# Side-chain swaps in a minibinder against a BrnT family toxin

Target, a bacterial BrnT family toxin: MKFEWDDLKARRNAAKHGVSFKIATYAFDDPHGIVIDDNEHSLYEIRQLLVADSIQGILTVSFTTRSQGQIIRIINARQATHNERRVYNENKGG

Starting binder: MTFEEYLEIVRKEAYEILKDRKLIDEFIEELRKIYNSNISKEEKIMRLLKAINIFQIQARPSLRASPNPKEKFDELKKLAKEAKKTMKKIVLQ

Folding the sequences together gives this model.
């Protein structure tokens, strides 16, 4: 699985949220990650959310796919909210 | 139930959700390879669950073209959740 992103968005994301997109790639290795539809109205591509653990805690990563899912394009990454962490922990427990 | 018997259940259910049978068959083969590999039960579970997440990621773009994509997204999510639970149980038996 390959990752890509816009370097300017990555810098803005790091400044705003304190999360590098490079760190966000580790979330995709979490077997307990939760893949969620992004219910916002996307006009041209399906955006997905991943709530998953990383080396810096549980993140919420916004992404889309390219090349029939062979490439993950990271759009946004932030620390999971309290509610997102609760859902993640409940799903992991069983 | 054996792992092979459950894989066929998952294949049939996935065929009802999406049209990309090649993607489904590749997913099922990946699961079979993980289960039959010479690795620990814990590692099998981790790799099976990761493979299910990757399948969800790869399948969702094709579901957008369906007549009722939100319903199909929900069906895929339900299938993935049950597959994670059941495969973990089978490996730990």
């Amino acid at each position: 699985m390959k990752f890509e992103w816009d370097d300017l968005k990555a810098r803005r994301n790091a400044a705003k949220h304190g999360v590098s997109f490079k760190i966000a790639t580790y979330a995709f290795d979490d077997p307990h990650g939760i893949v969620i539809d992004d219910n916002e109205h996307s006009l041209y591509e399906i955006r997905q959310l991943l709530v998953a653990d990383s080396i810096q805690g549980i993140l919420t990563v916004s992404f889309t796919t390219r090349s029939q899912g062979q490439i993950i394009r990271i759009i946004n990454a932030r620390q999971a909210t309290h509610n997102e962490r609760r859902v993640y922990n409940e799903n992991k427990g069983g | 139930m054996t792992f092979e018997e459950y894989l066929e259940i998952v294949r049939k259910e996935a065929y009802e959700i999406l049209k990309d049978r090649k993607l489904i068959d590749e997913f099922i083969e990946e699961l079979r390879k993980i289960y039959n590999s010479n690795i620990s039960k814990e590692e099998k579970i981790m790799r099976l669950l990761k493979a299910i997440n990757i399948f969800q990621i790869q399948a969702r773009p094709s579901l957008r073209a369906s007549p009722n994509p939100k319903e199909k997204f929900d069906e895929l999510k339900k299938l993935a959740k049950e597959a994670k639970k059941t495969m973990k149980k089978i490996v730990l038996q």

All structures and binding effects described here came from computational prediction, not from experiment.

## Along the binder's third helix

Relative to the starting binder, I57→S with K84→A made the predicted interaction far weaker, leaving no reliable pose. On helix 3, I57 had nestled against the target's F28, V35 and F63, while K84, on helix 4, had hydrogen-bonded to the backbone of target G33. Serine offers little to a hydrophobic patch and alanine has no side-chain donor, so either swap could have been responsible.

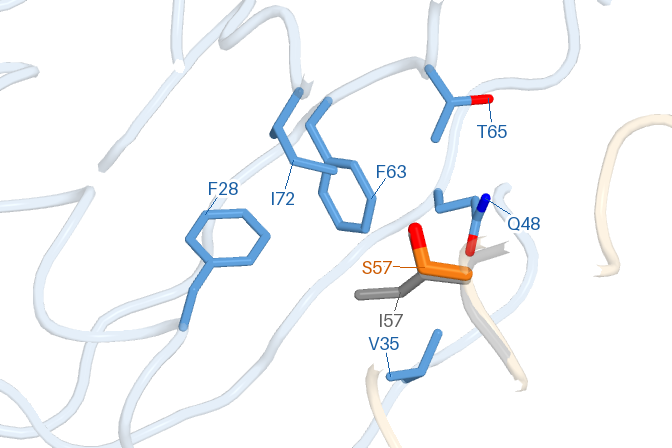
Binder I57→S overlaid on the parent's pose near target F28, V35 and F63, with the old side chain gray, the new one orange and target residues blue. The close-ups each come from a single predicted structure, whose polar contacts are dashed; only those that persist from model to model count as bonds in the text.

Predicted binding after K50→M was greatly reduced, and the binder could not be placed with confidence. Its lysine had rested against target D29 and formed a salt bridge with it. An uncharged methionine may have been a poor neighbor for that acidic side chain.

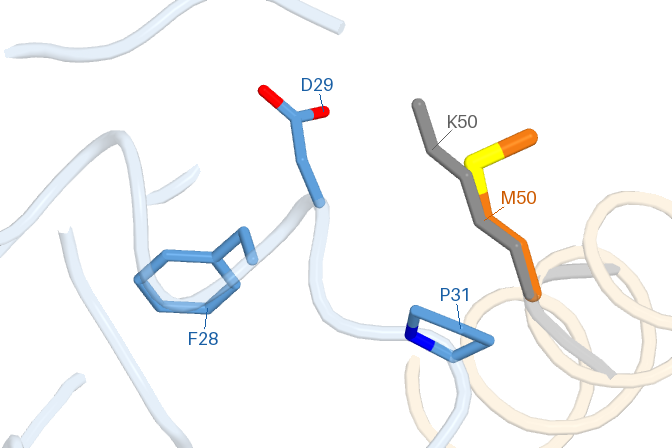
Binder K50→M overlaid on the parent's pose near target D29 and P31.

The design combining R60→I and R64→M was predicted to bind worse than the parent sequence. Binder R60 had formed a salt bridge with target D37 and a hydrogen bond to the backbone of V35; isoleucine made neither, lying instead against target Q48 and T65. M64 kept the contact with target I46. Nearby binder residues gained packing, though Q58 left target G69, and neither swap could be blamed alone.

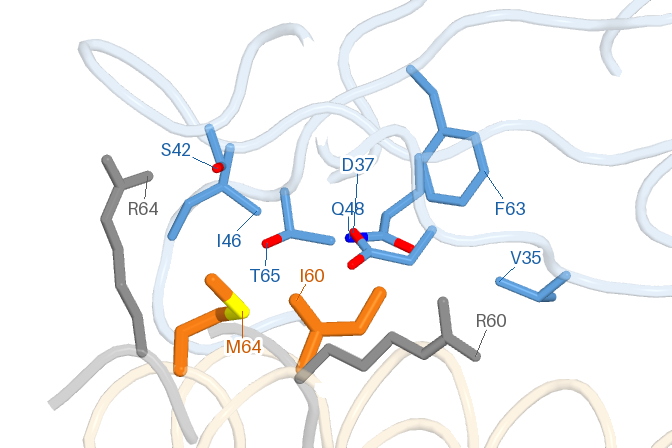
Binder R60→I and R64→M among target V35, D37, I46, Q48 and T65.

When L49→I was applied, binding was expected to weaken sharply, and no dependable pose emerged. The binder's leucine had leaned on P31 in a target loop. Isoleucine is just as large but branches closer to the backbone, which may have spoiled its fit against the proline ring.

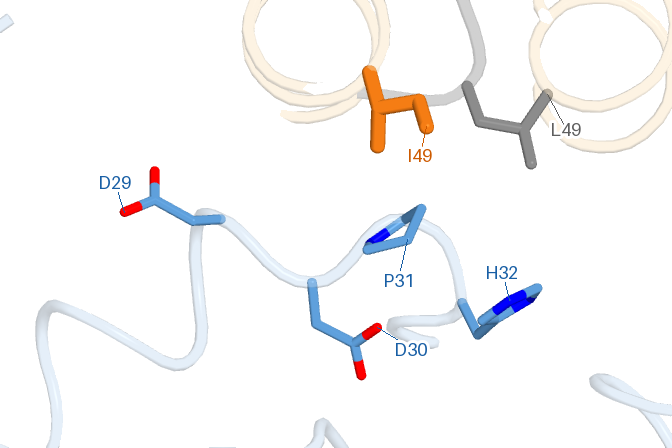
Binder L49→I beside target P31 and H32.

With I57→M in place, the modelled binding was worse than the parent's. Methionine still touched target F28, V35 and F63 and also reached L50, but the hydrogen bond from this position's backbone to target Q48 disappeared. The patch seemed to accept a flexible hydrophobic chain less readily than a compact, branched one.

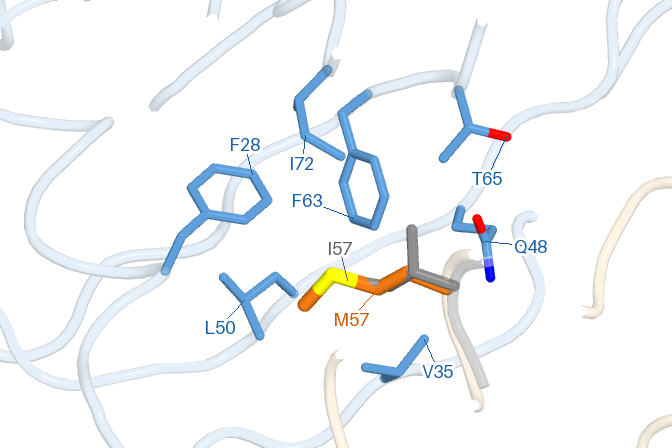
Binder I57→M among target F28, V35, Q48, L50 and F63.

## The target's P31 loop and nearby strands

The binder bearing L49→F and E71→K was predicted to hold the target better than the parent sequence. Phenylalanine kept the contact with target P31 and extended it to H32, a plausible gain because aromatic rings pack well against proline and histidine. Position 71, on helix 4, made no lasting contact before or after, although its charge reversal could have contributed. Both swaps were carried forward.

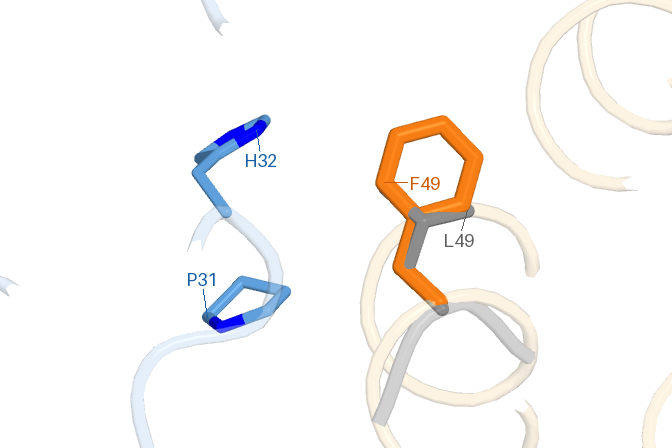
Binder L49→F beside target P31 and H32.

Relative to this new parent, K50→Y with N53→Y made the computed interaction much weaker, with no trustworthy pose. Binder K50 had lain against target D29, and N53 had hydrogen-bonded to the target backbone at D30, P31 and G33. The bulky rings may have crowded this loop or broken those bonds; their effects could not be separated.

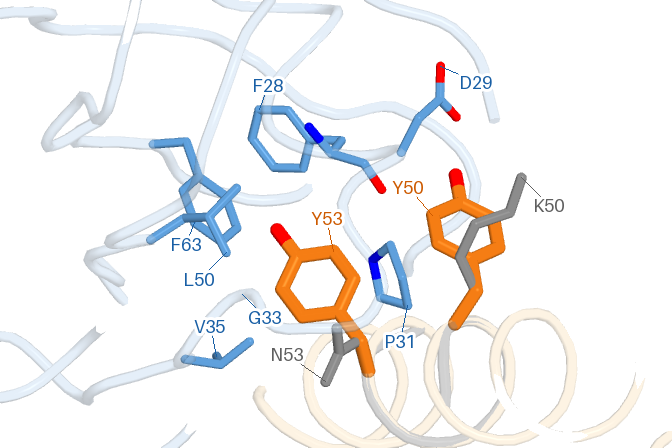
Binder K50→Y and N53→Y overlaid on the parent's pose near target D29, P31 and G33.

After I57→A and P61→V, predicted binding fell steeply and the pose became uncertain. Alanine is too short to fill the space isoleucine had occupied against target F28, V35 and F63. Binder P61 had only grazed target I46, Q48 and T65, but replacing a proline could also have altered the helix.

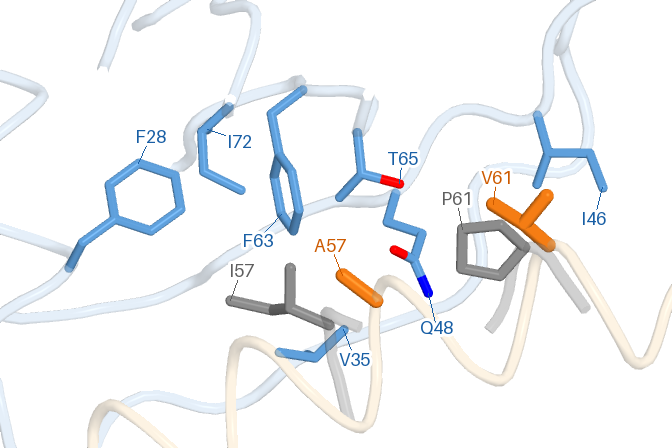
Binder I57→A and P61→V near target F28, V35, I46, Q48 and F63.

The I57→T design was judged a far worse binder by the prediction, which found no convincing pose. Threonine branches like isoleucine but is smaller and carries a hydroxyl. This lone swap suggested that the target's F28, V35 and F63 called for hydrophobic bulk as well as branching.

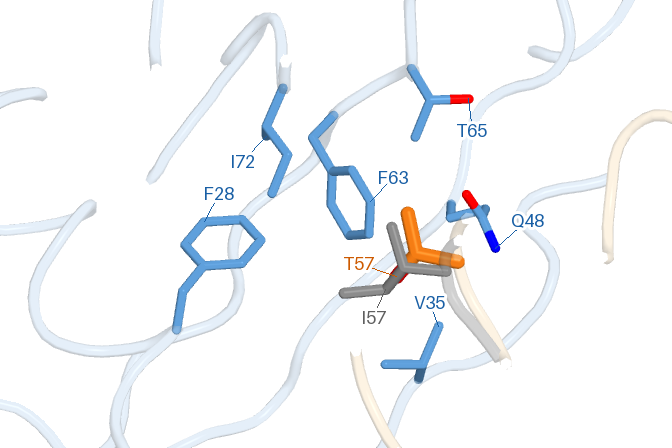
Binder I57→T among target F28, V35 and F63.

## The edges of the interface

When K70→R was applied, binding was expected to stay about the same. Neither side chain held a steady contact with the target from helix 4, and the positive charge was preserved. Binder P61 picked up packing against target I46 to no evident benefit, and the parent sequence was kept.

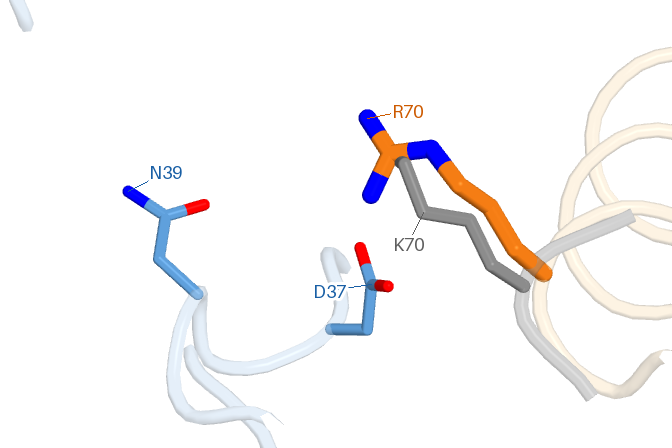
Binder K70→R near target D37 and N39.

With F49→I in place, the target was engaged far less well in the model, and placement was again unreliable. The swap removed the ring that had covered target P31 and H32. Isoleucine had now fared badly against both leucine and phenylalanine, suggesting that hydrophobicity alone was not enough here.

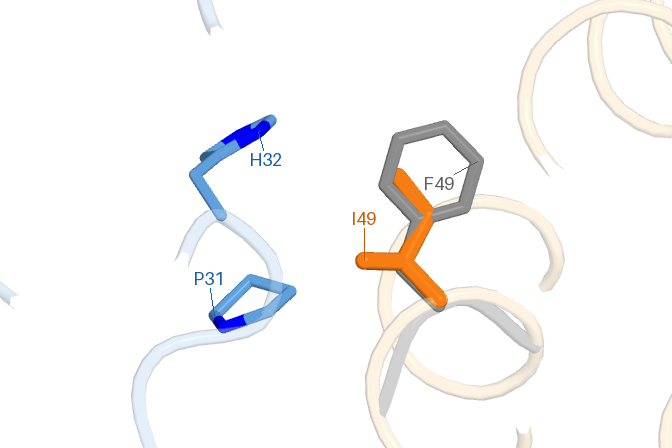
Binder F49→I overlaid on the parent's pose beside target P31 and H32.

The binder bearing R64→Q was predicted to stick better than the parent sequence. Glutamine lay against target I46 as arginine had, while binder R60 gained contact with I46 and gave up its packing and hydrogen bond with target V35. A shorter, neutral neighbor may have let R60 settle differently, though the contacts did not clearly explain the gain. This design became the parent.

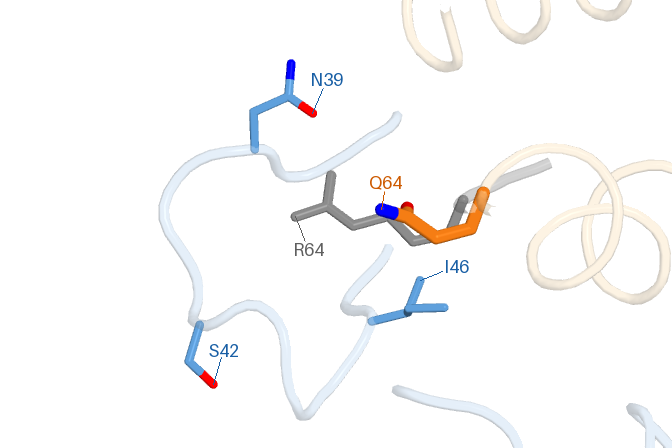
Binder R64→Q near target N39, S42 and I46.

## Contacts with the target's loops

Relative to that parent, F49→R with Q58→K made the predicted interaction far weaker. R49 still touched target P31 and hydrogen-bonded to its backbone, but lost H32. K58 stayed against target G69 without glutamine's hydrogen bond to its backbone, and binder N53 traded its bond to target D30 for one to G33. Either swap could have caused the decline.

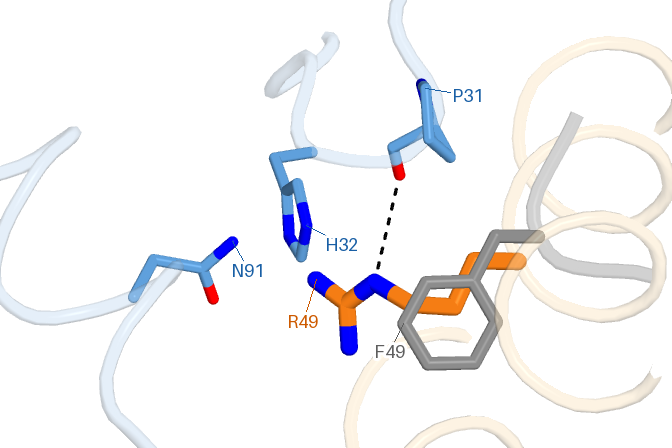
Binder F49→R near target P31, H32 and N91.

Computed binding after Q58→N was reduced. The binder's glutamine had packed against target G69 and hydrogen-bonded to its backbone, whereas asparagine merely brushed Q68 and G69. The same amide on a chain one carbon shorter apparently fell short of the loop.

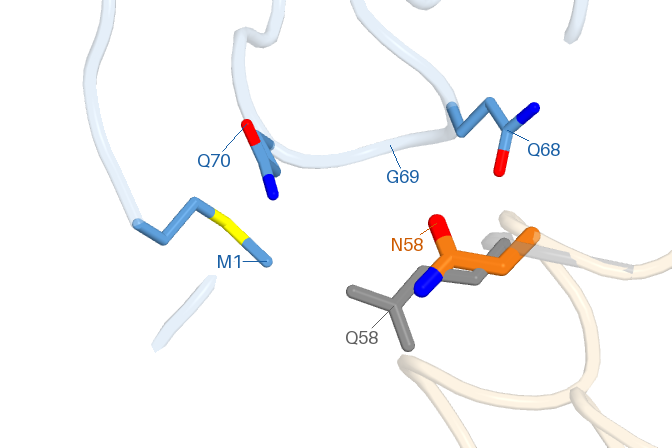
Binder Q58→N near target Q68, G69 and Q70.

The R60→Y design was judged about equal to the parent sequence in predicted binding. Tyrosine gave up the salt bridge to target D37 but packed against D37, I46 and Q48 and hydrogen-bonded to the backbone of R47. Binder I57 lost its backbone bond to target Q48. The gains and losses seemed to cancel, and arginine was retained.

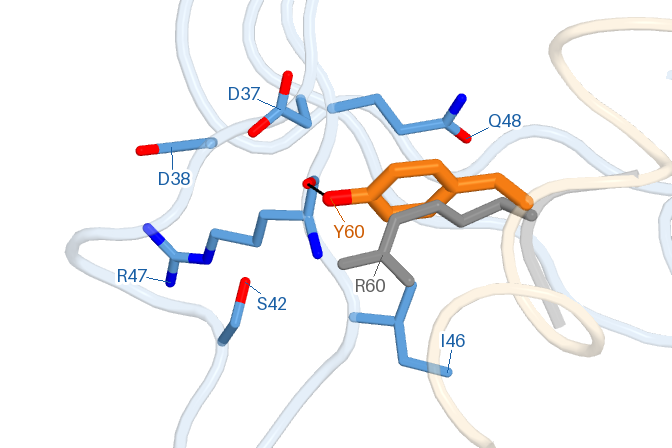
Binder R60→Y among target D37, I46, R47 and Q48.

When F49→H was applied, binding was expected to weaken greatly. The smaller, more polar ring kept target P31 but lost H32. Binder K50 left P31 and regained a salt bridge with target D29, which evidently did not compensate. Position 49 appeared to favor a nonpolar side chain of suitable shape over just any ring.

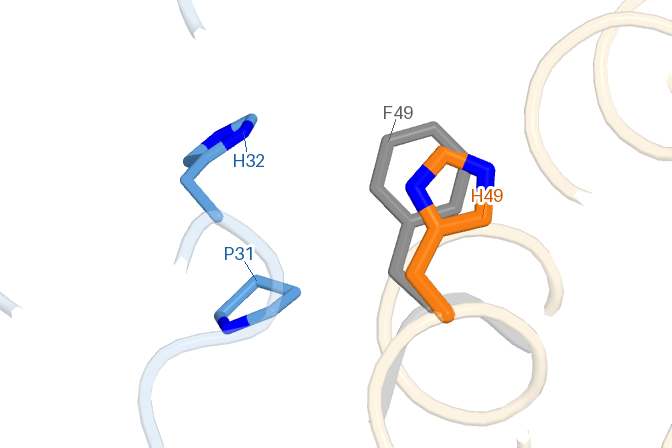
Binder F49→H beside target P31 and H32.

## The supporting helices

With K84→L in place, modelled binding was far worse than the parent's, and no pose was credible. This helix 4 lysine had only skimmed target P31 and G33, so its contacts did little to explain so large a loss. Its charge or reach may have mattered near the loop's backbone.

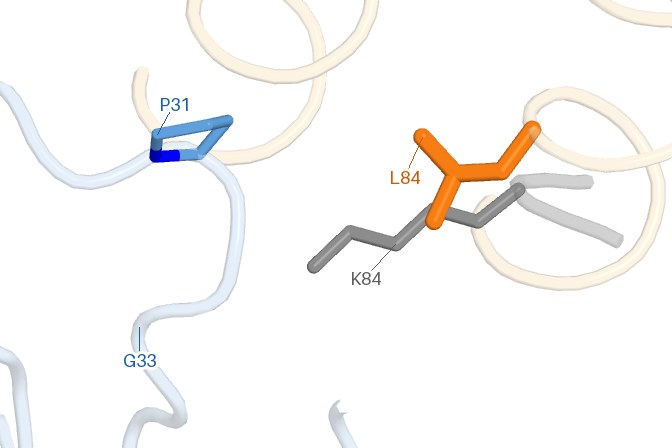
Binder K84→L near target P31 and G33.

The binder bearing E13→K was predicted to bind better than the parent sequence, and the swap was kept. Position 13, on helix 1, had no stable target contact with either side chain, so contacts offered no explanation. Long-range electrostatics or an effect on the binder's own fold were possibilities.

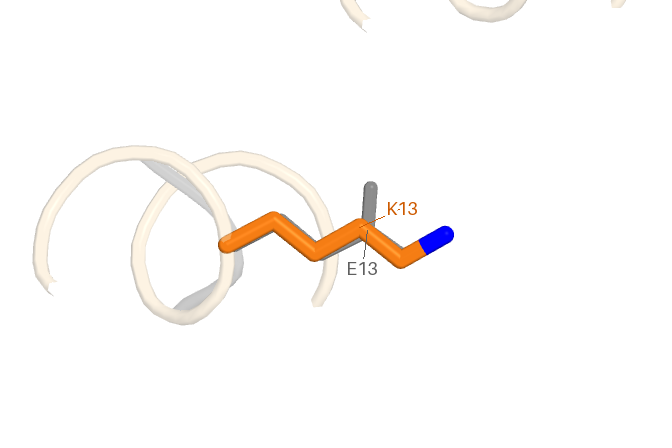
Binder E13→K, with no target residue close enough to be drawn.

## What this target wants from a binder

The best design combined E13→K, L49→F, R64→Q and E71→K. It had a confidently modelled interface and was predicted to bind far better than the starting binder.

Final binder: MTFEEYLEIVRKKAYEILKDRKLIDEFIEELRKIYNSNISKEEKIMRLFKAINIFQIQARPSLQASPNPKKKFDELKKLAKEAKKTMKKIVLQ

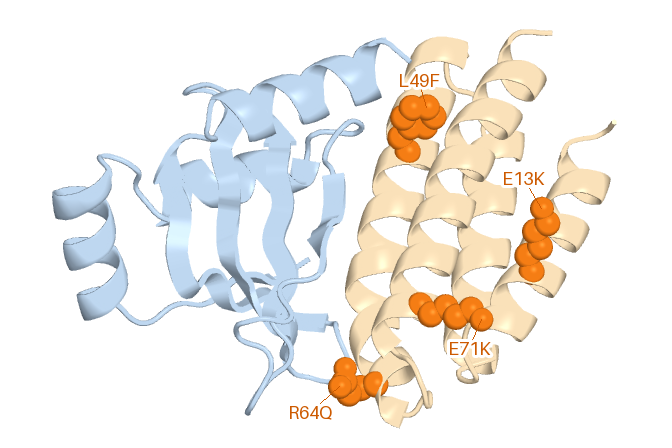
The final complex, with the target pale blue, the binder pale orange and side chains that differ from the start shown as orange spheres.

The predictions favored an interface carried by the binder's helix 3. Position 57 needed hydrophobic bulk against target F28, V35 and F63, with isoleucine ahead of methionine and far ahead of threonine. At position 49, phenylalanine covered target P31 and H32 and leucine was workable, while isoleucine and histidine were strongly disfavored.

Around these hydrophobic contacts, the models favored keeping N53 and Q58, whose amides reached backbone groups in the target's loops, although N53 was never changed alone. They also favored the lysines at 50 and 84, even though neither formed a salt bridge in the final model. Position 60 accepted arginine or tyrosine, both large and able to hydrogen-bond, beside target D37, I46 and Q48. Position 64 did better with glutamine than arginine against target I46. Away from the interface, glutamate-to-lysine swaps accompanied predicted gains, but only E13→K was tested alone.

By these predictions, the changes to avoid were a small or polar residue at 57, early branching or polarity at 49, a shorter amide at 58, and hydrophobic replacements for K50 or K84.